A nanobody against a Sphingomonas glutamyl-tRNA amidotransferase

The binder covers a helical surface where leucines and a methionine lie among charged and polar side chains. This surface belongs to a glutamyl-tRNA amidotransferase from an unclassified Sphingomonas, possibly just one domain of it.

Target sequence: MAIIIDITDKLTLLRRARRLAKDVQRSQLRMAQGLLQATEDEVKRQMQVLCDQEAGKDEVDAAIEIMPLLTKLLLQRREKLGRLEAEFLGNPYGDVEEE

Starting nanobody: DVQLVESGGGSVQAGGSLRLSCAASGKTSSIYEMGWFRQAPGKEREGVAAGSTSGGSTYYADSVKGRFTVSLDNAENTVYLQMNSLKPEDTALYYCAAVDLRYRGGDINELWHYWGQGTQVTVSS

Folding the sequences together gives this model.
Amino acid sequence: MAIIIDITDKLTLLRRARRLAKDVQRSQLRMAQGLLQATEDEVKRQMQVLCDQEAGKDEVDAAIEIMPLLTKLLLQRREKLGRLEAEFLGNPYGDVEEE
Amino acid sequence: DVQLVESGGGSVQAGGSLRLSCAASGKTSSIYEMGWFRQAPGKEREGVAAGSTSGGSTYYADSVKGRFTVSLDNAENTVYLQMNSLKPEDTALYYCAAVDLRYRGGDINELWHYWGQGTQVTVSS
């Protein structure tokens, strides 16, 4: 009787710990999604400068210089988000969903 | 080539406030984002808050949203974390981190390129 009750209490504590860990993972996913969105928004902003016929030469030159760097960061953030999604769902590392 | 130094940690009662600072020095001209992570004993390090140096974008962990505010001072290359309504669960070693757009490492898993040594925050009930 006491051993069975003790095992049940331990299983309950383990389930609570797993739920808390899952909530932390979900929060980290949301933060990673937000950071990815910020990078996507910056790429859009720089693309608008490149398409703006009224943009100054210095603005355009800066956009041309930074765009490859932003694209590299964007790809890295998409890959990291894919890894976090896979870890959250409990799956082995697998396919990253294409957008 | 970038050094990050945190300050402002300490001990405070629950409900209190602290402000963390992190100054970046070295080749900082291509730092794009700065942020805060924390690690409590026996737990994994988690992101807390981050912001971009281009302004406008800030992001927070759900557990701190509404209580913590991240801000950047680009002229001083410094990120701040204002922590209000502190709870015992906020007790952790807080790290500053930065993303450098010109970072030349190839490791796809290293999204945050530079890290400080951390500053301890302790919240008593």

All structures and outcomes here are computed, and none has been checked by experiment. Numbering runs sequentially along each chain, not by an antibody scheme. Every swap is in the binder, and each mutant is made from the running best and compared with it.

1. Q: Y32 in CDR1 rests against target E42, L70 and L73, and Y59 in CDR2 against target M31. Do Y32I and Y59S make a better binder? A: No, it is predicted to be no different, so the start stays. I32 keeps only L73, S59 makes little contact, and binder S57 gains target A38, perhaps compensating.

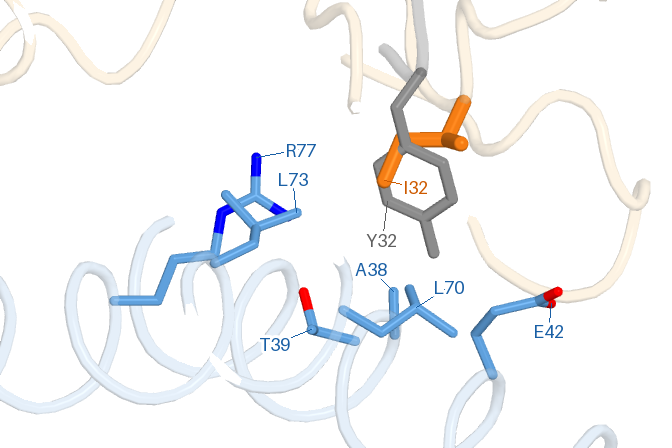
Y32I near target E42, L70 and L73, with the old side chain gray, the new one orange and target residues blue. Only one of the repeated predictions is pictured each time, with dashes for its possible hydrogen bonds; the text counts only contacts that most of the models share.

2. Q: If Y59F alone replaced the tyrosine lying against target M31, would the complex be more or less stable? A: More stable, by prediction, and this becomes the running best. F59 lies across target G34, L35 and A38. Shedding the hydroxyl probably lets the ring settle onto this nonpolar patch.

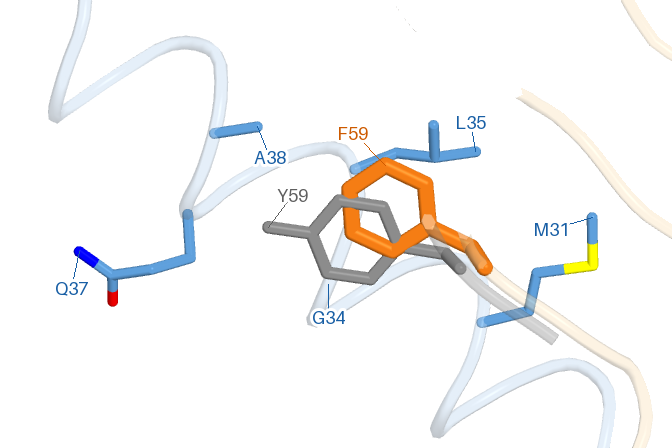
Y59F beside target M31, G34, L35 and A38.

3. Q: Y32 contacts target L70 and L73, while A50 in CDR2 grazes target M31 and L35. How do Y32V and A50I affect affinity? A: Predicted affinity decreases sharply. No reliable bound arrangement emerges, so contacts cannot tell us why.

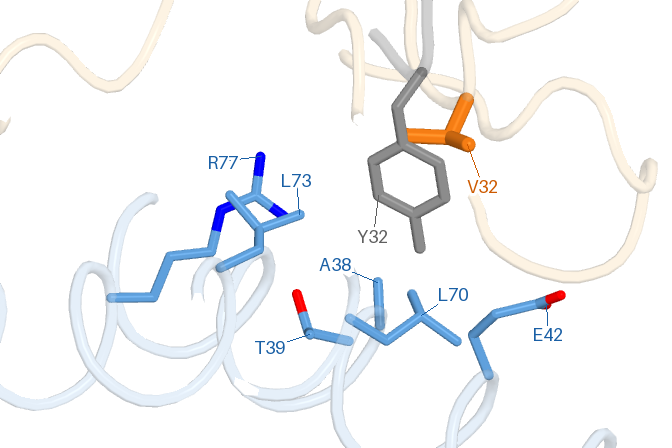
Y32V near target E42, L70 and L73.

4. Q: R102 in CDR3 forms a salt bridge with target E65 and leans on L69. Is R102K positive, negative or null for affinity? A: Strongly negative, the prediction says. Lysine keeps both partners, so local contacts explain little. Farther off, framework G47 and D62 lose backbone hydrogen bonds to target Q28 and S27.

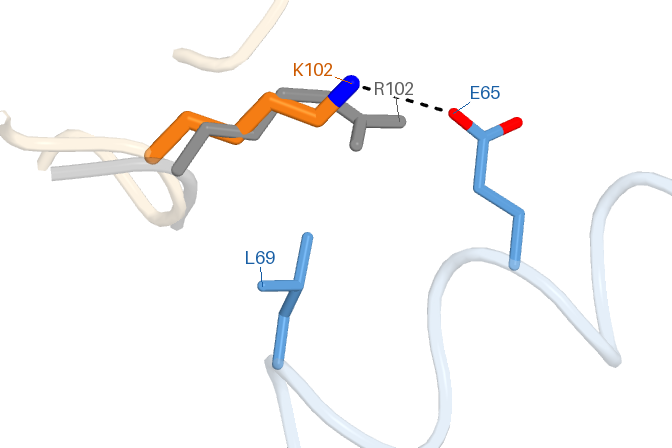
R102K beside target E65 and L69.

5. Q: F59 covers target G34, L35 and A38, and L111 in CDR3 meets target Q76, R77 and K80. Quickly, do F59Y and L111N improve binding? A: No, modelled binding stays about the same. Y59 returns to M31, and N111 makes only faint contact. New packing by binder F37, T58 and W112 may offset the losses.

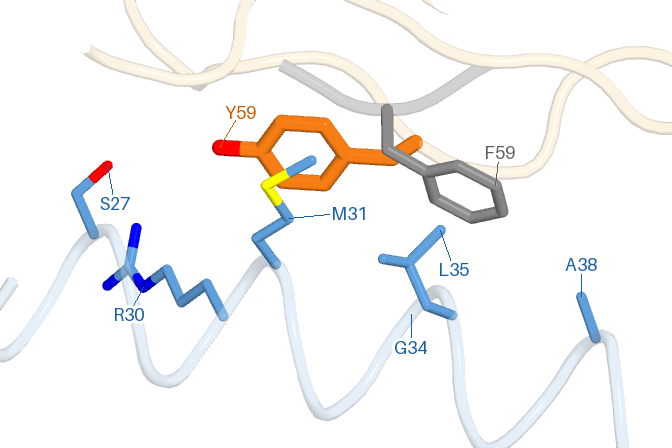
F59Y near target M31, G34, L35 and A38.

6. Q: I108 in CDR3 only brushes target Q76. Does I108S make a better binder? A: No, it is predicted to be no different, and it is not kept. S108 gains a backbone hydrogen bond with Q76 while binder N109 loses its bond to target R83, possibly an even trade.

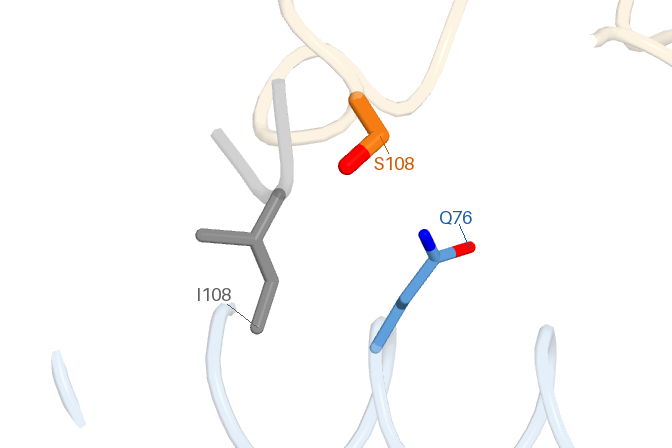
I108S beside target Q76, with the old binder laid onto the new pose.

7. Q: Y32 contacts target L70 and L73. In CDR3, Y103 grazes target K72 and N109 hydrogen-bonds to target R83. With Y32A, Y103F and N109F, would the complex be more or less stable? A: Much less stable, as computed. The model cannot place this mutant with confidence, and no single swap can be blamed.

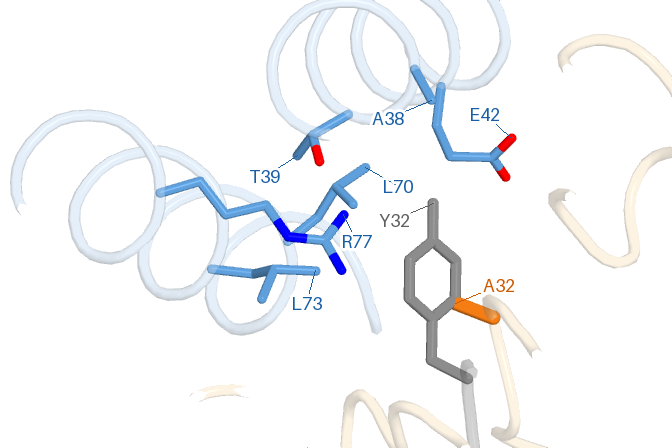
Y32A near target E42, L70 and L73.

8. Q: I108 brushes target Q76, N109 bonds to target R83, and L111 lies against target Q76, R77 and K80. What do I108S, N109P and L111D do to affinity? A: Predicted affinity increases, and all three enter the running best. D111 forms salt bridges with R77 and K80, while S108 and P109 hardly reach the target. An acid plausibly suits this basic patch better than leucine, though proline may also stiffen the loop.

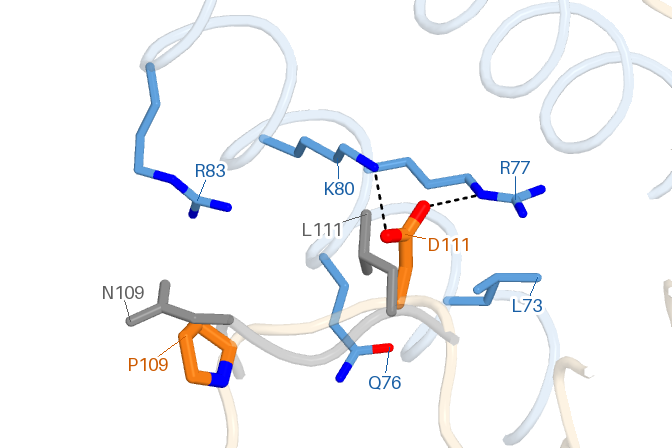
L111D and N109P near target Q76, R77, K80 and R83.

9. Q: E33 in CDR1 pairs with target R77, D111 pairs with target R77 and K80, and W112 in CDR3 skims those two and L35. How would you rate E33Q, D111W and W112D for affinity? A: Strongly negative, by prediction. Q33 hydrogen-bonds to R77, W111 lies against L35, R77 and K80, and D112 finds no steady partner. Losing the salt bridges is a likely cost.

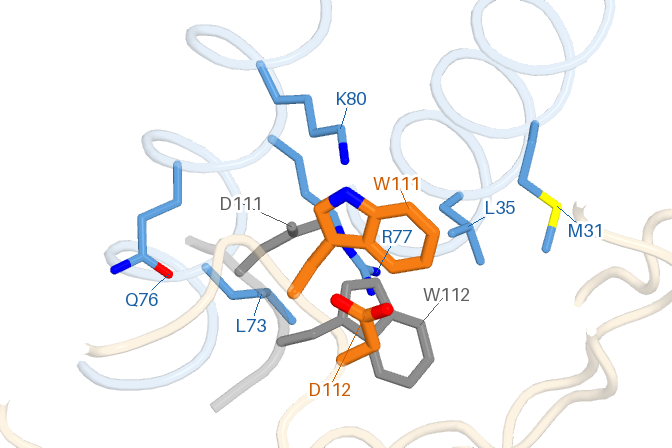
D111W and W112D near target L35, R77 and K80.

10. Q: E33 has its salt bridge with target R77. Does E33I improve binding? A: No, the mutant is expected to bind worse. I33 turns to target L35 and A38, the binder shifts, and its framework loses target Q28. R77 probably prefers a polar partner here.

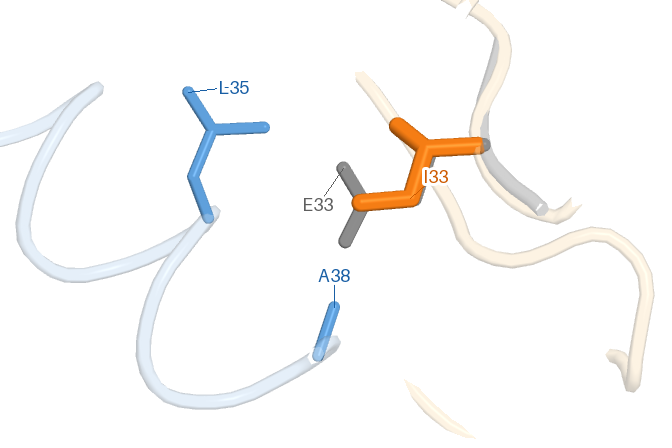
E33I near target L35 and A38, with the old binder laid onto the new pose.

11. Q: F59 covers target M31, G34, L35 and A38, R102 pairs with target E65, and D111 with target R77 and K80. Do F59V, R102E and D111Y make a better binder? A: No, a far worse one in the prediction. V59 loses A38, E102 only grazes target L69, and Y111 touches K80 and bonds to target R83. Lost salt bridges and an acid near E65 may both hurt.

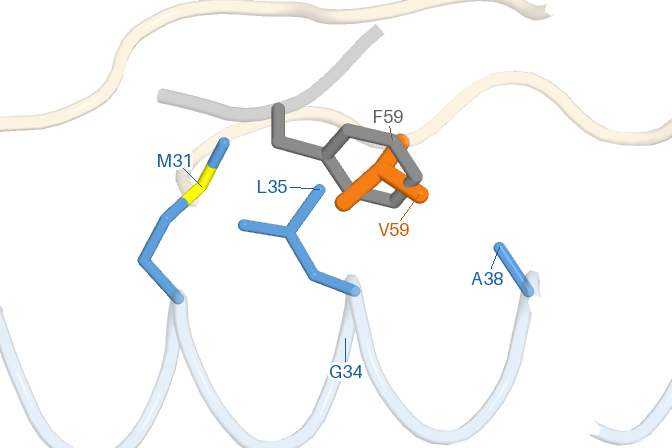
F59V beside target M31, G34, L35 and A38.

12. Q: R102 bridges to target E65 and leans on L69. With R102H, would the complex be more or less stable? A: About equally stable, as modelled, so arginine stays. H102 keeps L69 without the salt bridge, which suggests that the bridge is dispensable. These contacts do not explain why lysine fares so much worse.

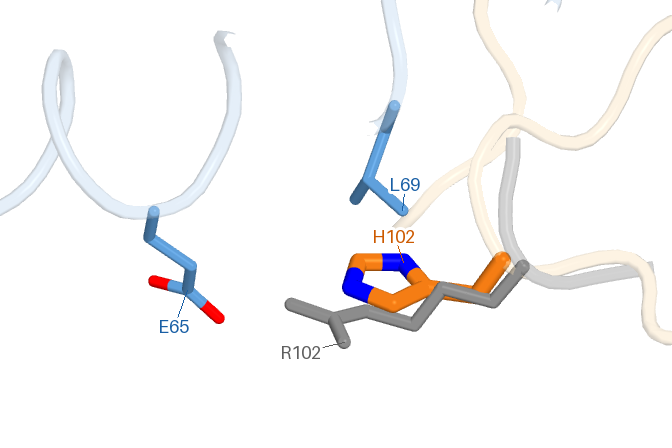
R102H beside target E65 and L69.

13. Q: D111 pairs with target R77 and K80, and W112 lightly touches both and L35. How do D111F and W112V affect affinity? A: Computed affinity decreases steeply. F111 rests against all three, and V112 has no lasting contact. An aromatic ring seems a poor substitute for the charge, though losing W112 may also matter.

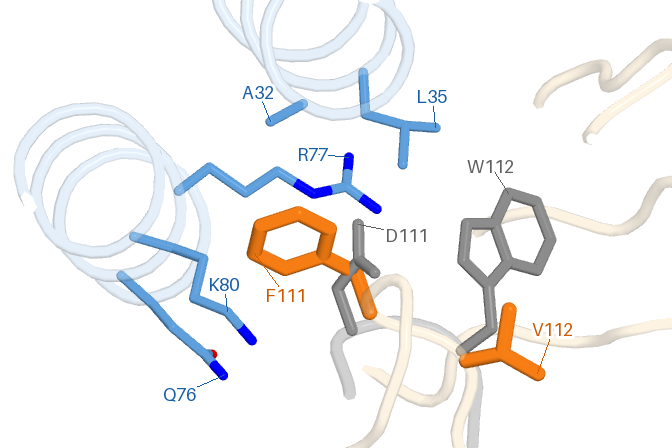
D111F and W112V near target L35, R77 and K80, with the old binder laid onto the new pose.

14. Q: E33 pairs with target R77, L101 in CDR3 nestles against target I66, L69 and L73, and Y103 grazes target K72. Are E33W, L101W and Y103I together positive, negative or null? A: Strongly negative for predicted affinity. W33 lands on target G34, L35 and A38, W101 on target E42, I66 and L70, and I103 has no steady partner. The binder shifts and F59 loses A38, suggesting crowding by the large rings.

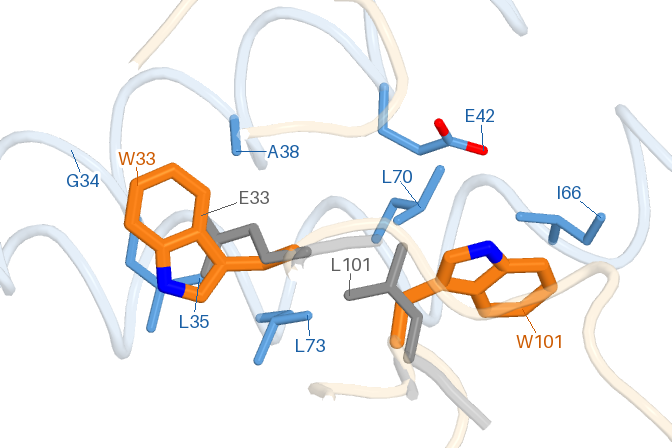
L101W and E33W near target L35, A38, E42, I66 and L70, with the old binder laid onto the new pose.

15. Q: S30 in CDR1 has no steady contact, and E33 pairs with target R77. Quickly, do S30G and E33Q improve binding? A: Yes, predicted binding goes up, and this becomes the running best. Q33 holds R77 by a hydrogen bond, binder Y32 bonds to the backbone of target A38, and binder D107 pairs with target K72, although Y32 and L101 lose some leucine contacts. Glycine may let the loop resettle while glutamine keeps R77 partnered, but neither swap is tested alone.

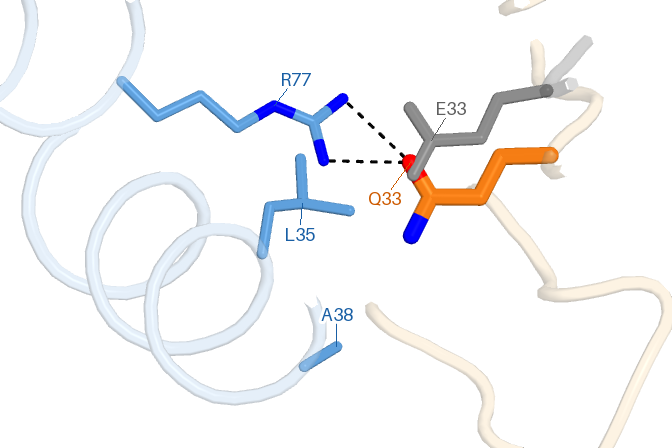
E33Q beside target L35, A38 and R77.

16. Q: In CDR3, L101 contacts target I66 and L70, R102 pairs with target E65, and G106 skims target K72. Do L101W, R102I and G106L make a better binder? A: No, it is predicted to be far worse. There is no trustworthy pose to inspect, so excess bulk in the loop is only a guess.

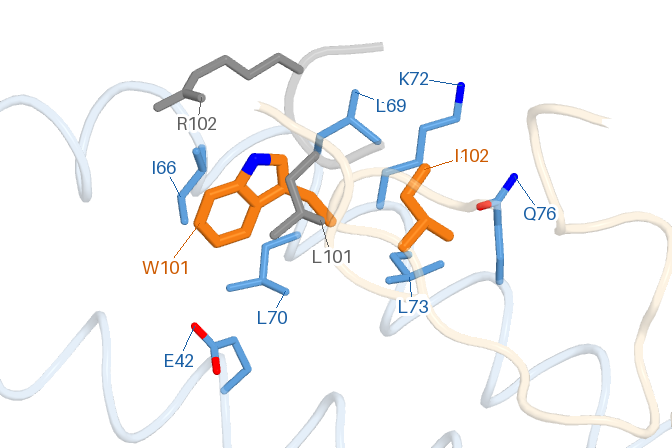
R102I and L101W near target I66, L69 and L70, with the mutant laid onto the earlier design's pose.

17. Q: Y32 bonds to target A38 and touches E42 and L73, F59 covers the target patch from M31 to A38, and S108 bonds to target Q76. With Y32I, F59W and S108N, would the complex be more or less stable? A: Much less stable, by prediction. I32 only brushes target L70 and L73, W59 keeps just M31 and G34, and N108 loses steady contact. The binder shifts and sheds framework hydrogen bonds, perhaps because tryptophan fits the patch poorly, though any of the swaps could contribute.

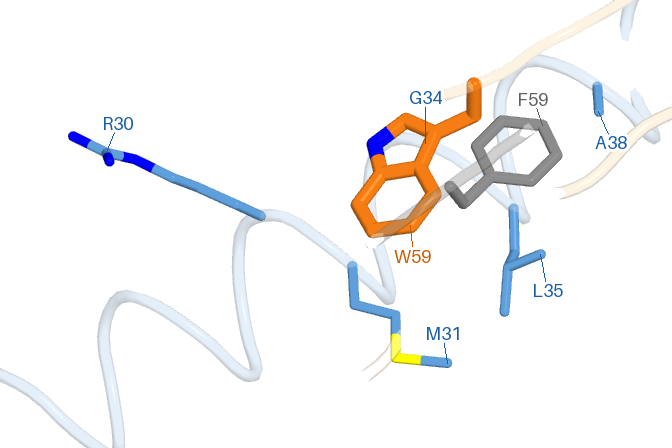
F59W near target M31, G34, L35 and A38.

The best design overall is mutant 15, carrying S30G, E33Q, Y59F, I108S, N109P and L111D. It is predicted to bind far better than the start, with a confidently modelled interface.

Final sequence: DVQLVESGGGSVQAGGSLRLSCAASGKTSGIYQMGWFRQAPGKEREGVAAGSTSGGSTFYADSVKGRFTVSLDNAENTVYLQMNSLKPEDTALYYCAAVDLRYRGGDSPEDWHYWGQGTQVTVSS

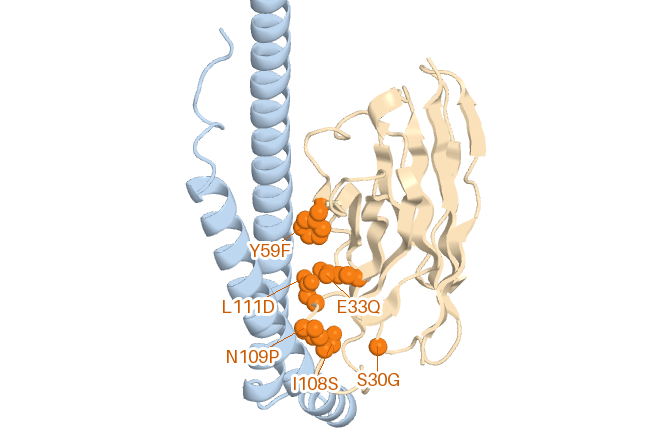
The whole final complex, with the target pale blue, the binder pale orange and side chains that differ from the start as orange spheres.

So what does this target want? The predictions favor phenylalanine at binder position 59 over target M31, G34, L35 and A38, the only gain traced to a single swap. They also favor designs with an acid at 111 facing target R77 and K80, and a polar partner for R77 at 33. Around these, binder Y32, V99 and L101 cover target I66, L70 and L73, and W112 meets target L35. Binder R102 and D107 pair with target E65 and K72, while framework E46, G47 and D62 hold target S27, Q28 and R30.

The predictions disfavor isoleucine at 33 and lysine at 102, although histidine is tolerated at 102. Aromatics at 111, tryptophan at 33, 59 or 101, and valine or alanine at 32 also look best avoided, though each is seen only alongside other swaps.